# Editing a minibinder against 8-oxo-dGTP diphosphatase

A proline in a surface loop was the most distinctive residue of this site on 8-oxo-dGTP diphosphatase. Its small nonpolar ring sat among arginines and aspartates, and the starting design, a helical minibinder of 75 residues, gathered a tyrosine, a glutamine and a tryptophan around it. All structures and binding effects described here were computed, and none was measured.

Target sequence: MAYTYKYPRPAVTADCIVITRESEPKVLLIRRGREPFKGGWAFPGGFMNMDETTEQCAIRELKEETGLQISNIQQIGAYSKVDRDPRGRTVTVAYLAIVDEPIAVTGQDDAAKAEWWTISDLPHLAFDHYDIIQDAIRTYKEIVK

Starting binder sequence: RLYARLSPEQLALLERMYEAVARGDYGPAGQARYVEEKDRMVDSMSEEDQDAYFAAEAVVWHEAREDYRRRLRQQ

This is the structural model for those sequences.
């Protein structure tokens, strides 16, 4: 359903960065099934619906795209650089989840694949997700000392 | 090298995207044209060649955005 607004508004997305508590940590990535960056790697995530919070959005998109059900997540921050998303003016809110080890996942919905990647050997990431993972790793290290 | 597996045709498409993004001309029409050409090329590529293209695409887009932002700061 299309919406008309009196004032311009950015879209809001949420992304969930799931990192394992291992000696060599891994992060959950999805292979995008739609443009922009179709075929590239990104965090699970998507657009916030009108009836949910960014936290609820991150949890929902994680389940929809990977089958993974995690609700204990922590907000890392908001990323609002003007040109971060070629689709248009978009702000994303990123969340961190920590799990003990890789959990079985299946690429679903708009994700062609879902895979665990070693954080020391990441693929090139869509959007500004490389900047986000740096913040996520820093927060992760503060938590798991 | 990141671009070593790319054909001249694939490199030319990425260069067009770079130029559009760096100039601030990557709106809906430019994106649609790029995607149409990308879809045709990718359908005929092996999985390994597709991976190389997608990795290059992400890098090129990021570099073009940085160029665009640098140009804005010079104005």
């Amino acid at each position: 359903m299309a919406y008309t607004y009196k004032y311009p508004r950015p879209a809001v997305t949420a992304d969930c960065i799931v990192i394992t508590r291992e000696s060599e940590p891994k992060v959950l990535l999805i292979r995008r099934g739609r443009e922009p960056f179709k075929g590239g790697w990104a965090f699970p995530g998507g657009f916030m619906n009108m009836d949910e919070t960014t936290e609820q959005c991150a949890i929902r998109e994680l389940k929809e795209e990977t089958g993974l059900q995690i609700s204990n997540i922590q907000q890392i921050g908001a990323y609002s650089k003007v040109d971060r998303d070629p689709r248009g003016r978009t702000v994303t809110v990123a969340y961190l989840a920590i799990v003990d080890e890789p959990i079985a996942v299946t690429g679903q919905d708009d994700a062609a694949k879902a895979e665990w990647w070693t954080i020391s050997d990441l693929p090139h990431l869509a959007f500004d997700h490389y900047d986000i993972i740096q913040d996520a790793i820093r927060t992760y290290k503060e938590i798991v000392k | 090298r990141l671009y070593a597996r790319l054909s001249p045709e694939q490199l030319a498409l990425l260069e067009r995207m770079y130029e559009a993004v760096a100039r601030g001309d990557y709106g809906p029409a430019g994106q649609a044209r790029y995607v149409e050409e990308k879809d045709r090329m990718v359908d005929s590529m092996s999985e390994e060649d597709q991976d190389a293209y997608f990795a290059a695409e992400a890098v090129v887009w990021h570099e073009a955005r940085e160029d665009y932002r640098r140009r804005l700061r010079q104005q």

That proline was the target's P86. The binder's second helix faced it and the loop carrying the target's E35, while the third helix ran past the target's R31, G39, F37, H124 and F127 toward D83. Each trial made one edit to the current lead, which at first was the starting design.

## Trial 1: V35T

The binder's V35, in the second helix, packed against the target's E35 and was replaced with threonine. The edit was predicted to diminish binding, and it was dropped. T35 still rested on E35. Threonine has nearly the shape of valine, with a hydroxyl in place of a methyl, so the likely cost was burying a polar group that gained no hydrogen bond to the target.

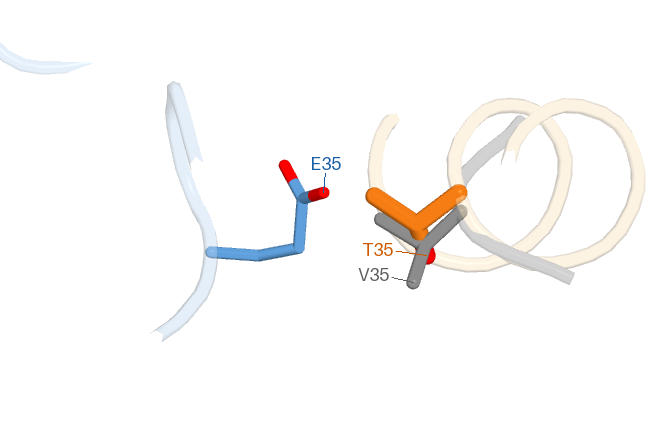
V35T is shown beside the target's E35, with the old side chain in gray, the new one in orange and target residues in blue. Only one of the repeated predictions is pictured each time, with dashes for its possible hydrogen bonds; the text follows the consensus of the predictions, so the two can differ.

## Trial 2: E57D

In the third helix, the binder's E57 lay near the like charge of the target's E35. With aspartate in its place, predicted affinity decreased sharply, and the lead stayed as it was. The variant could not be placed on the target with confidence, leaving no contacts to interpret. Aspartate keeps the charge but has less reach and favors helices less, and either difference may have mattered.

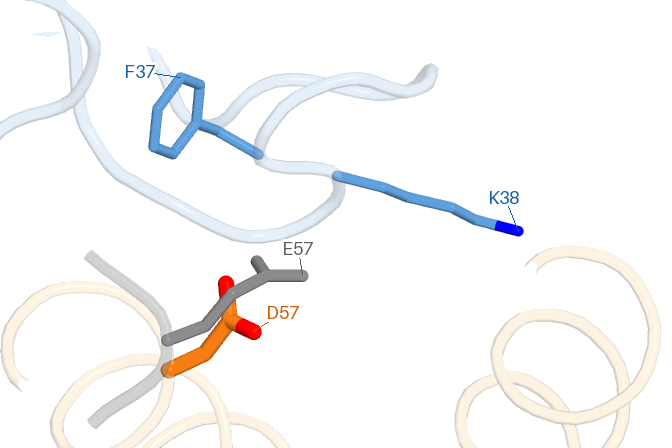
E57D is shown with the target's F37 and K38.

## Trial 3: V35M

The binder's V35, lying against the target's E35, was changed to methionine. This variant was predicted to bind far more weakly and was discarded. No reliable binding geometry emerged. Perhaps the longer side chain could not fit between the helix and the loop, which, together with the threonine result, would suggest a need for something both compact and nonpolar.

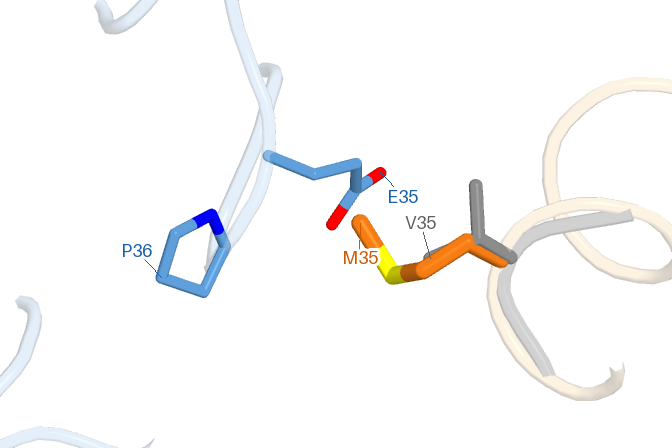
V35M is laid onto the earlier design's pose, next to the target's E35 and P36.

## Trial 4: R69Y

Toward the end of the third helix, the binder's R69 packed against the target's K81, bringing like charges together. It was exchanged for tyrosine. Predicted affinity decreased, so arginine stayed. Y69 packed on the target's D83 and hydrogen-bonded to it, but the binder's Q31 lost both its packing and its backbone hydrogen bond at the target's P86. The new attachment may have shifted the binder, costing more elsewhere than it gained locally.

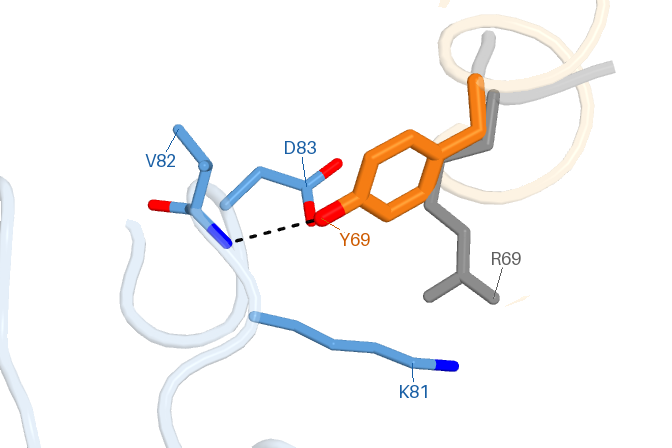
R69Y is shown with the target's K81, V82 and D83.

## Trial 5: F54Q

The ring of the binder's F54, in the third helix, lay against the target's R31 and G39. Substituting glutamine was predicted to diminish binding, and the edit was set aside. Q54 packed on the target's K38 and G39 and hydrogen-bonded to the K38 backbone, while the binder's A58 came to rest on H124. However, the R31 contact disappeared, as did the binder's Q31 hydrogen bond to P86 and its E47 salt bridge to K113. Glycine leaves the backbone open to a flat ring, and glutamine probably covered that surface less well.

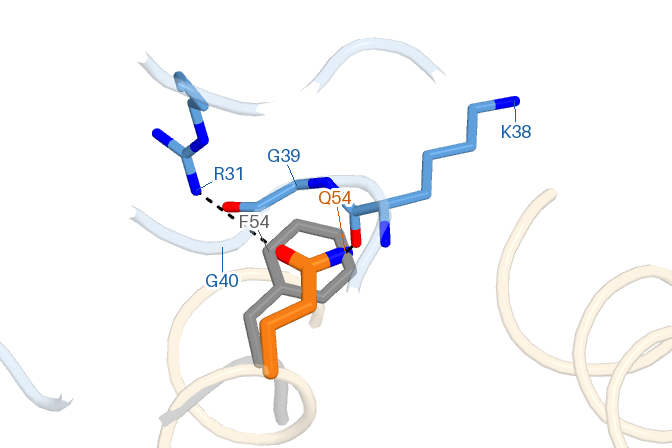
F54Q is shown with the target's R31, K38, G39 and G40.

## Trial 6: A55N

The binder's A55, in the third helix, only grazed the target's H124 and was replaced with asparagine. Predicted affinity was essentially unchanged, and the lead kept alanine. N55 packed against H124 and formed a hydrogen bond to its backbone. The gain may have been offset by the cost of stripping water from the amide and giving up a residue that strongly favors helices.

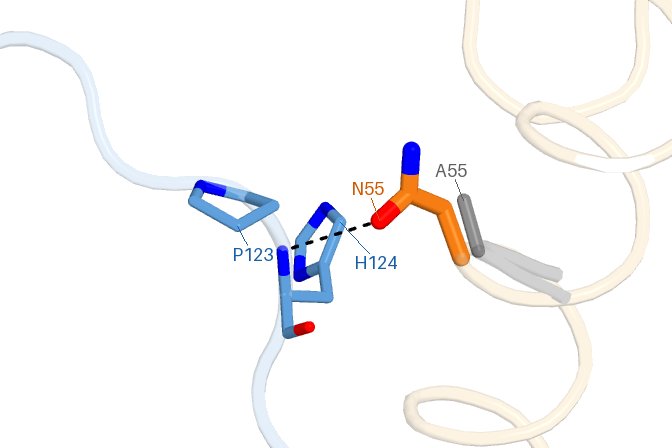
A55N is shown with the target's P123 and H124.

## Trial 7: Y68K

Farther along the third helix, the binder's Y68 made only glancing contact with the target's D83. It was changed to lysine. The edit was predicted to boost binding, and this variant became the current lead. K68 hardly reached D83 either, so direct contacts did not explain the gain. A positive charge near the aspartate could have helped through longer-range attraction.

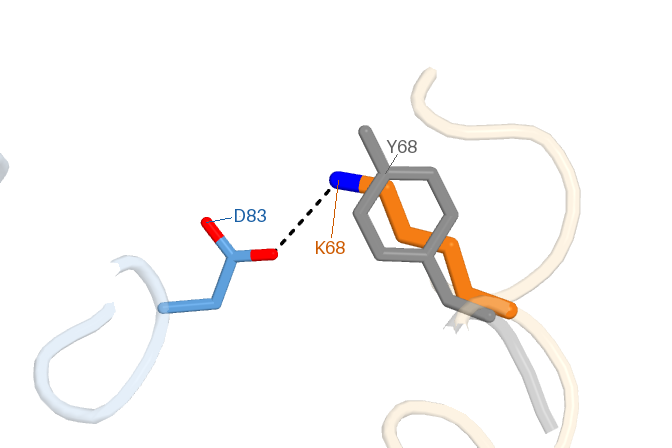
Y68K is shown beside the target's D83.

## Trial 8: K38I

The binder's K38, in the second helix, packed on the target's E35, formed a salt bridge with it, and hydrogen-bonded to the backbone of the target's own K38. With isoleucine there, the design was predicted to bind much more weakly, and it was rejected. Its position on the target was uncertain. Isoleucine can form neither a salt bridge nor a side-chain hydrogen bond, so losing the lysine's amino group was the likely cause.

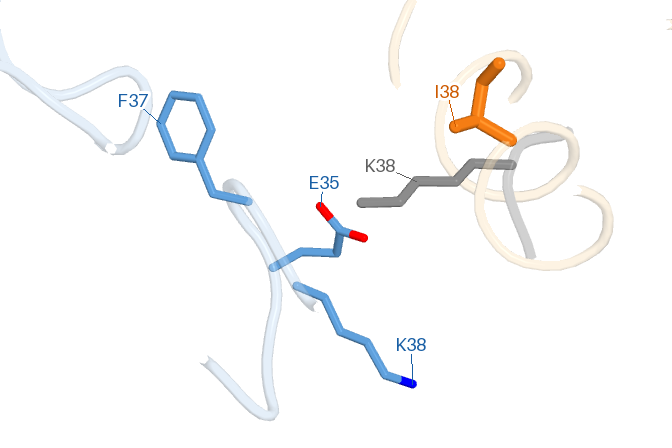
K38I is laid onto the earlier design's pose, with the target's E35, F37 and K38.

## Trial 9: W61Q

From the middle of the third helix, the binder's W61 packed against the target's F37, R84, P86 and F127. It was replaced with glutamine. Predicted affinity decreased steeply, and tryptophan was retained. Q61 touched only F37. The binder's H62 gained packing and a hydrogen bond with the target's Y130, but its R65 lost the salt bridge to D83 present in the current lead. The broad indole had apparently spanned several target loops in a way that a slim polar side chain could not.

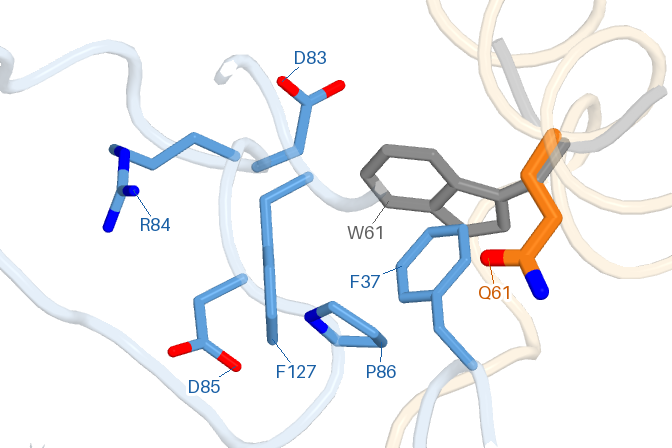
W61Q is shown with the target's F37, D83, R84, D85, P86 and F127.

## Trial 10: K38E

Glutamate replaced the binder's K38, which paired with the target's E35 and bonded to the backbone of the target's K38. The charge reversal was predicted to diminish binding greatly and was not kept. No dependable model of the complex resulted. Like isoleucine, glutamate lacks the amino group, and it would probably also repel E35, which already had the binder's D39 and E57 nearby.

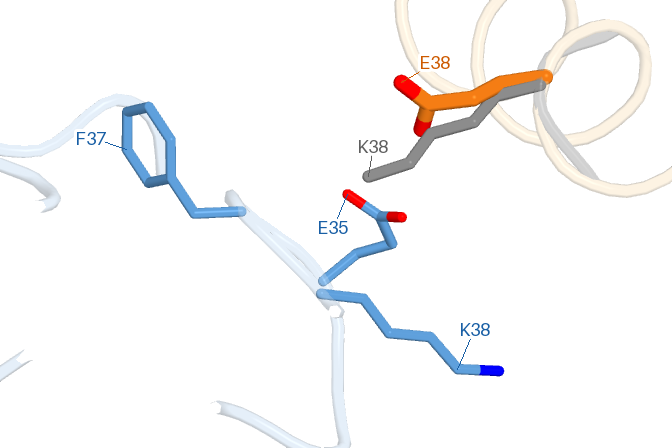
K38E is laid onto the earlier design's pose, with the target's E35, F37 and K38.

## Trial 11: F54L

In the current lead, the binder's F54 packed on the target's G39. It was changed to leucine. The variant was predicted to bind far more weakly, leaving the lead in place. L54 still packed on G39, so the contacts alone did not account for the drop. Leucine fared worse than polar glutamine had, suggesting that the ring's shape mattered beyond its hydrophobicity.

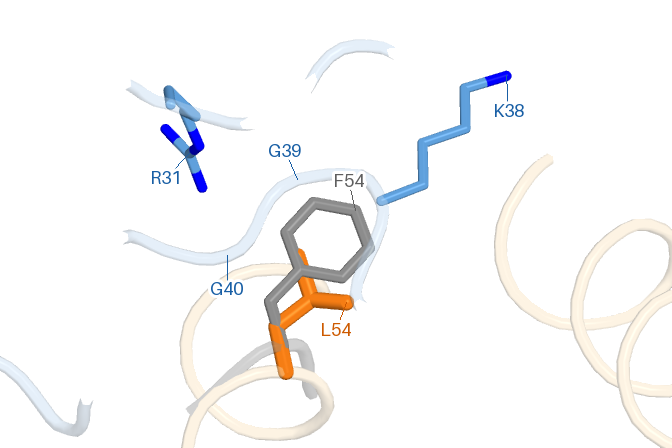
F54L is shown with the target's R31, K38, G39 and G40.

## Trial 12: H62N

The binder's H62, next to W61 in the third helix, had no consistent contact with the target. It was replaced with asparagine. Predicted affinity increased, and the variant, which also carried Y68K, became the current lead. N62 hydrogen-bonded to the backbone of the target's F127, and the binder's E57 now packed against F37. The short amide probably had the right reach for that backbone, securing the helix beside the tryptophan.

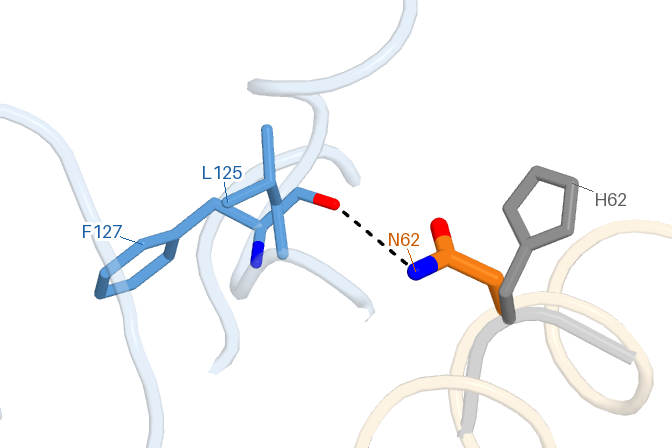
H62N is shown with the target's L125 and F127.

## Trial 13: V59I

The binder's V59, in the third helix, rested against the target's H124 and was lengthened to isoleucine. The design was predicted to bind about as tightly as before, and valine stayed. I59 made the same contact. The extra carbon presumably found little more surface to cover and nothing to collide with.

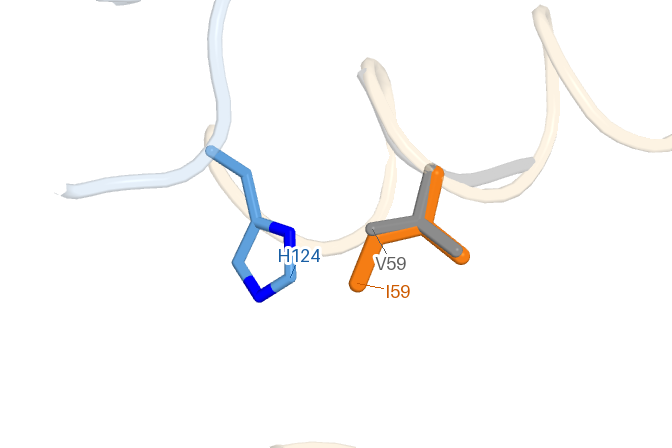
V59I is shown beside the target's H124.

## Trial 14: F54R

Arginine replaced the binder's F54, which in this lead lay against both R31 and G39 of the target. Predicted affinity decreased by a wide margin, and the edit was dropped. R54 packed on G39 and hydrogen-bonded to the target's K38 backbone, but placed a positive charge near R31. The binder's K38 lost its E35 packing and its backbone hydrogen bond, and E57 left F37. Repulsion probably compounded the loss of the ring.

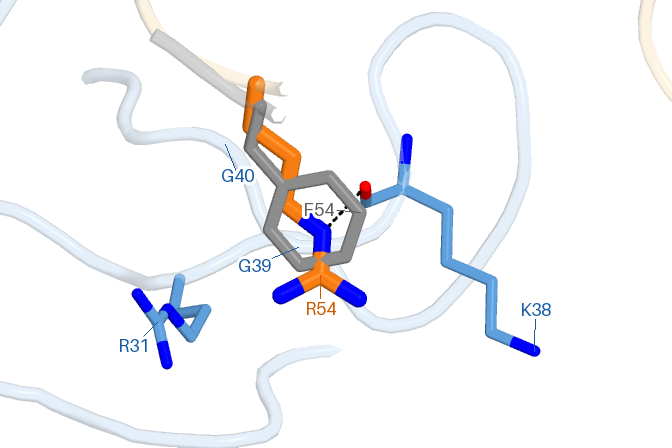
F54R is shown with the target's R31, K38, G39 and G40.

## Trial 15: R65W

One helical turn beyond W61, the binder's R65 packed on the target's D83 and R84 and formed a salt bridge with D83. It was exchanged for tryptophan. The edit was predicted to diminish binding severely and was discarded. W65 packed only on D83, and the binder's E57 lost contact with F37. The binder's K68 took up a salt bridge with D83, but this apparently could not replace the arginine's combination of charge and packing.

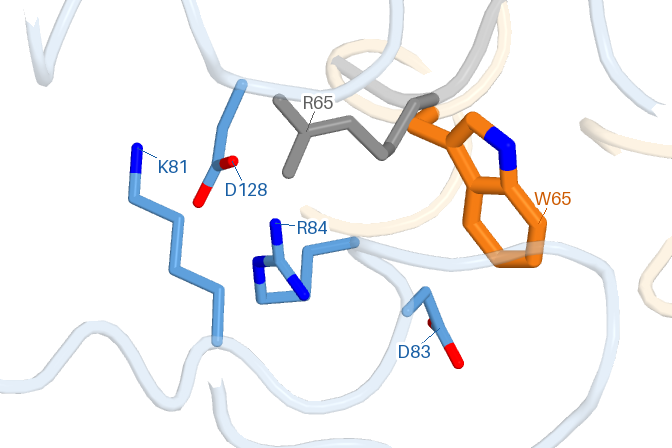
R65W is shown with the target's K81, D83, R84 and D128.

## Trial 16: Q31L

The binder's Q31, in the second helix, packed on the target's P86 and hydrogen-bonded to its backbone. It was changed to leucine. This variant was predicted to bind much more weakly, so glutamine remained. L31 scarcely touched P86. The binder also lost the packing of Y26 on P86 and of E57 on F37, along with the N62 hydrogen bond to F127. Although leucine might seem a natural partner for proline, the glutamine's hydrogen bond probably helped align the wider interface.

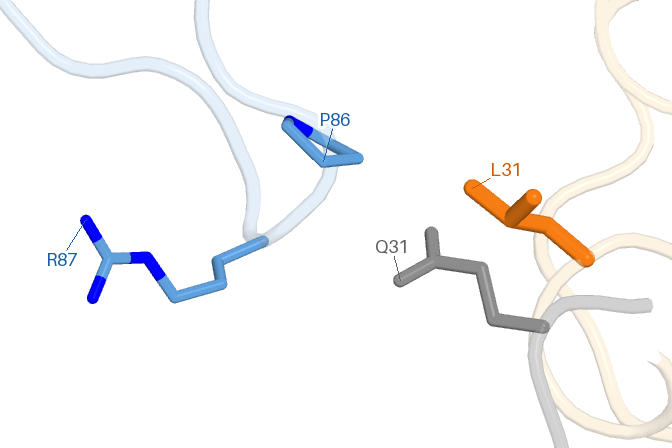
Q31L is shown with the target's P86 and R87.

## Trial 17: F54P

The binder's F54, packed against the target's R31 and G39, was replaced with proline. Predicted affinity decreased heavily, and the lead was unchanged. P54 touched only G39. The binder's Y18 gained packing and a hydrogen bond at D83, and its V21 settled on P86, while its Q31 lost hold of P86 and its K38 stopped packing on E35. Besides removing the aromatic ring, proline probably distorted the helix and so rearranged the interface.

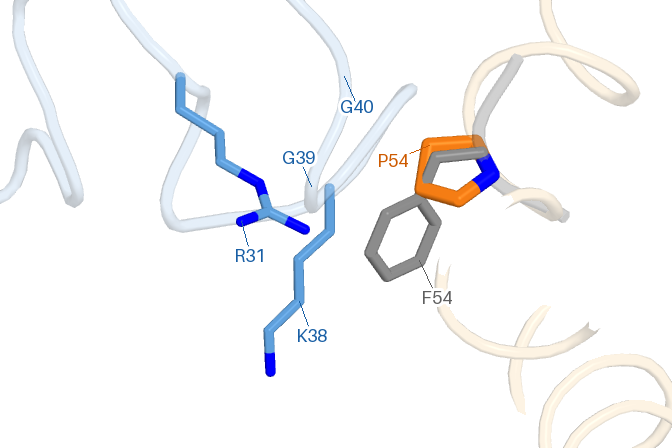
F54P is shown with the target's R31, K38, G39 and G40.

## The final design

The best design carried Y68K and H62N and was predicted to bind far more tightly than the starting design, with a confidently modelled interface.

Final binder sequence: RLYARLSPEQLALLERMYEAVARGDYGPAGQARYVEEKDRMVDSMSEEDQDAYFAAEAVVWNEAREDKRRRLRQQ

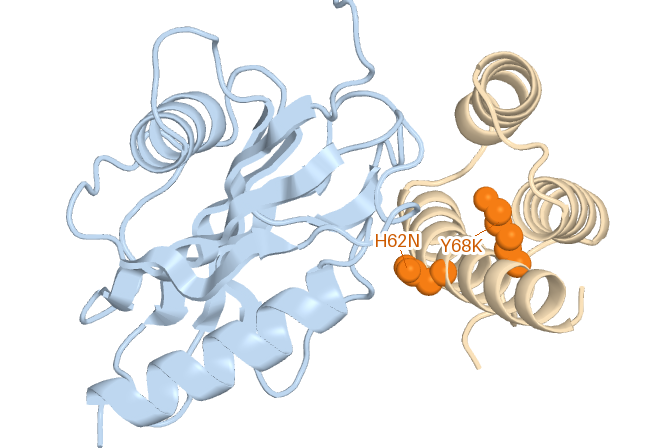
The whole final complex is shown with the target in pale blue, the binder in pale orange and the side chains that differ from the start as orange spheres.

## What this target wants from a binder

The predictions favored aromatic residues at the center of the binder's third helix: tryptophan at 61 against the target's F37, R84, P86 and F127, and phenylalanine at 54 over R31 and G39. Around them, they favored polar side chains matched to particular partners: glutamine at 31 for the P86 backbone, lysine at 38 for E35 and the target's K38 backbone, asparagine at 62 for the F127 backbone, and arginine at 65 for D83.

Elsewhere on the binder, the models preferred compact, nonpolar valine at 35, glutamate over aspartate at 57, lysine over tyrosine at 68, and arginine over tyrosine at 69. Positions 55 and 59, facing the target's H124, tolerated the modest changes tried. The binder's E47 and D51 formed salt bridges with K113 and R31, but were never edited.

The predictions argued against giving up either central aromatic ring, replacing the polar anchors with hydrophobic residues, or putting a negative charge at 38 or a positive charge or proline at 54. A new hydrogen bond was not enough by itself to raise predicted affinity, and the one that accompanied a gain left the existing contacts intact.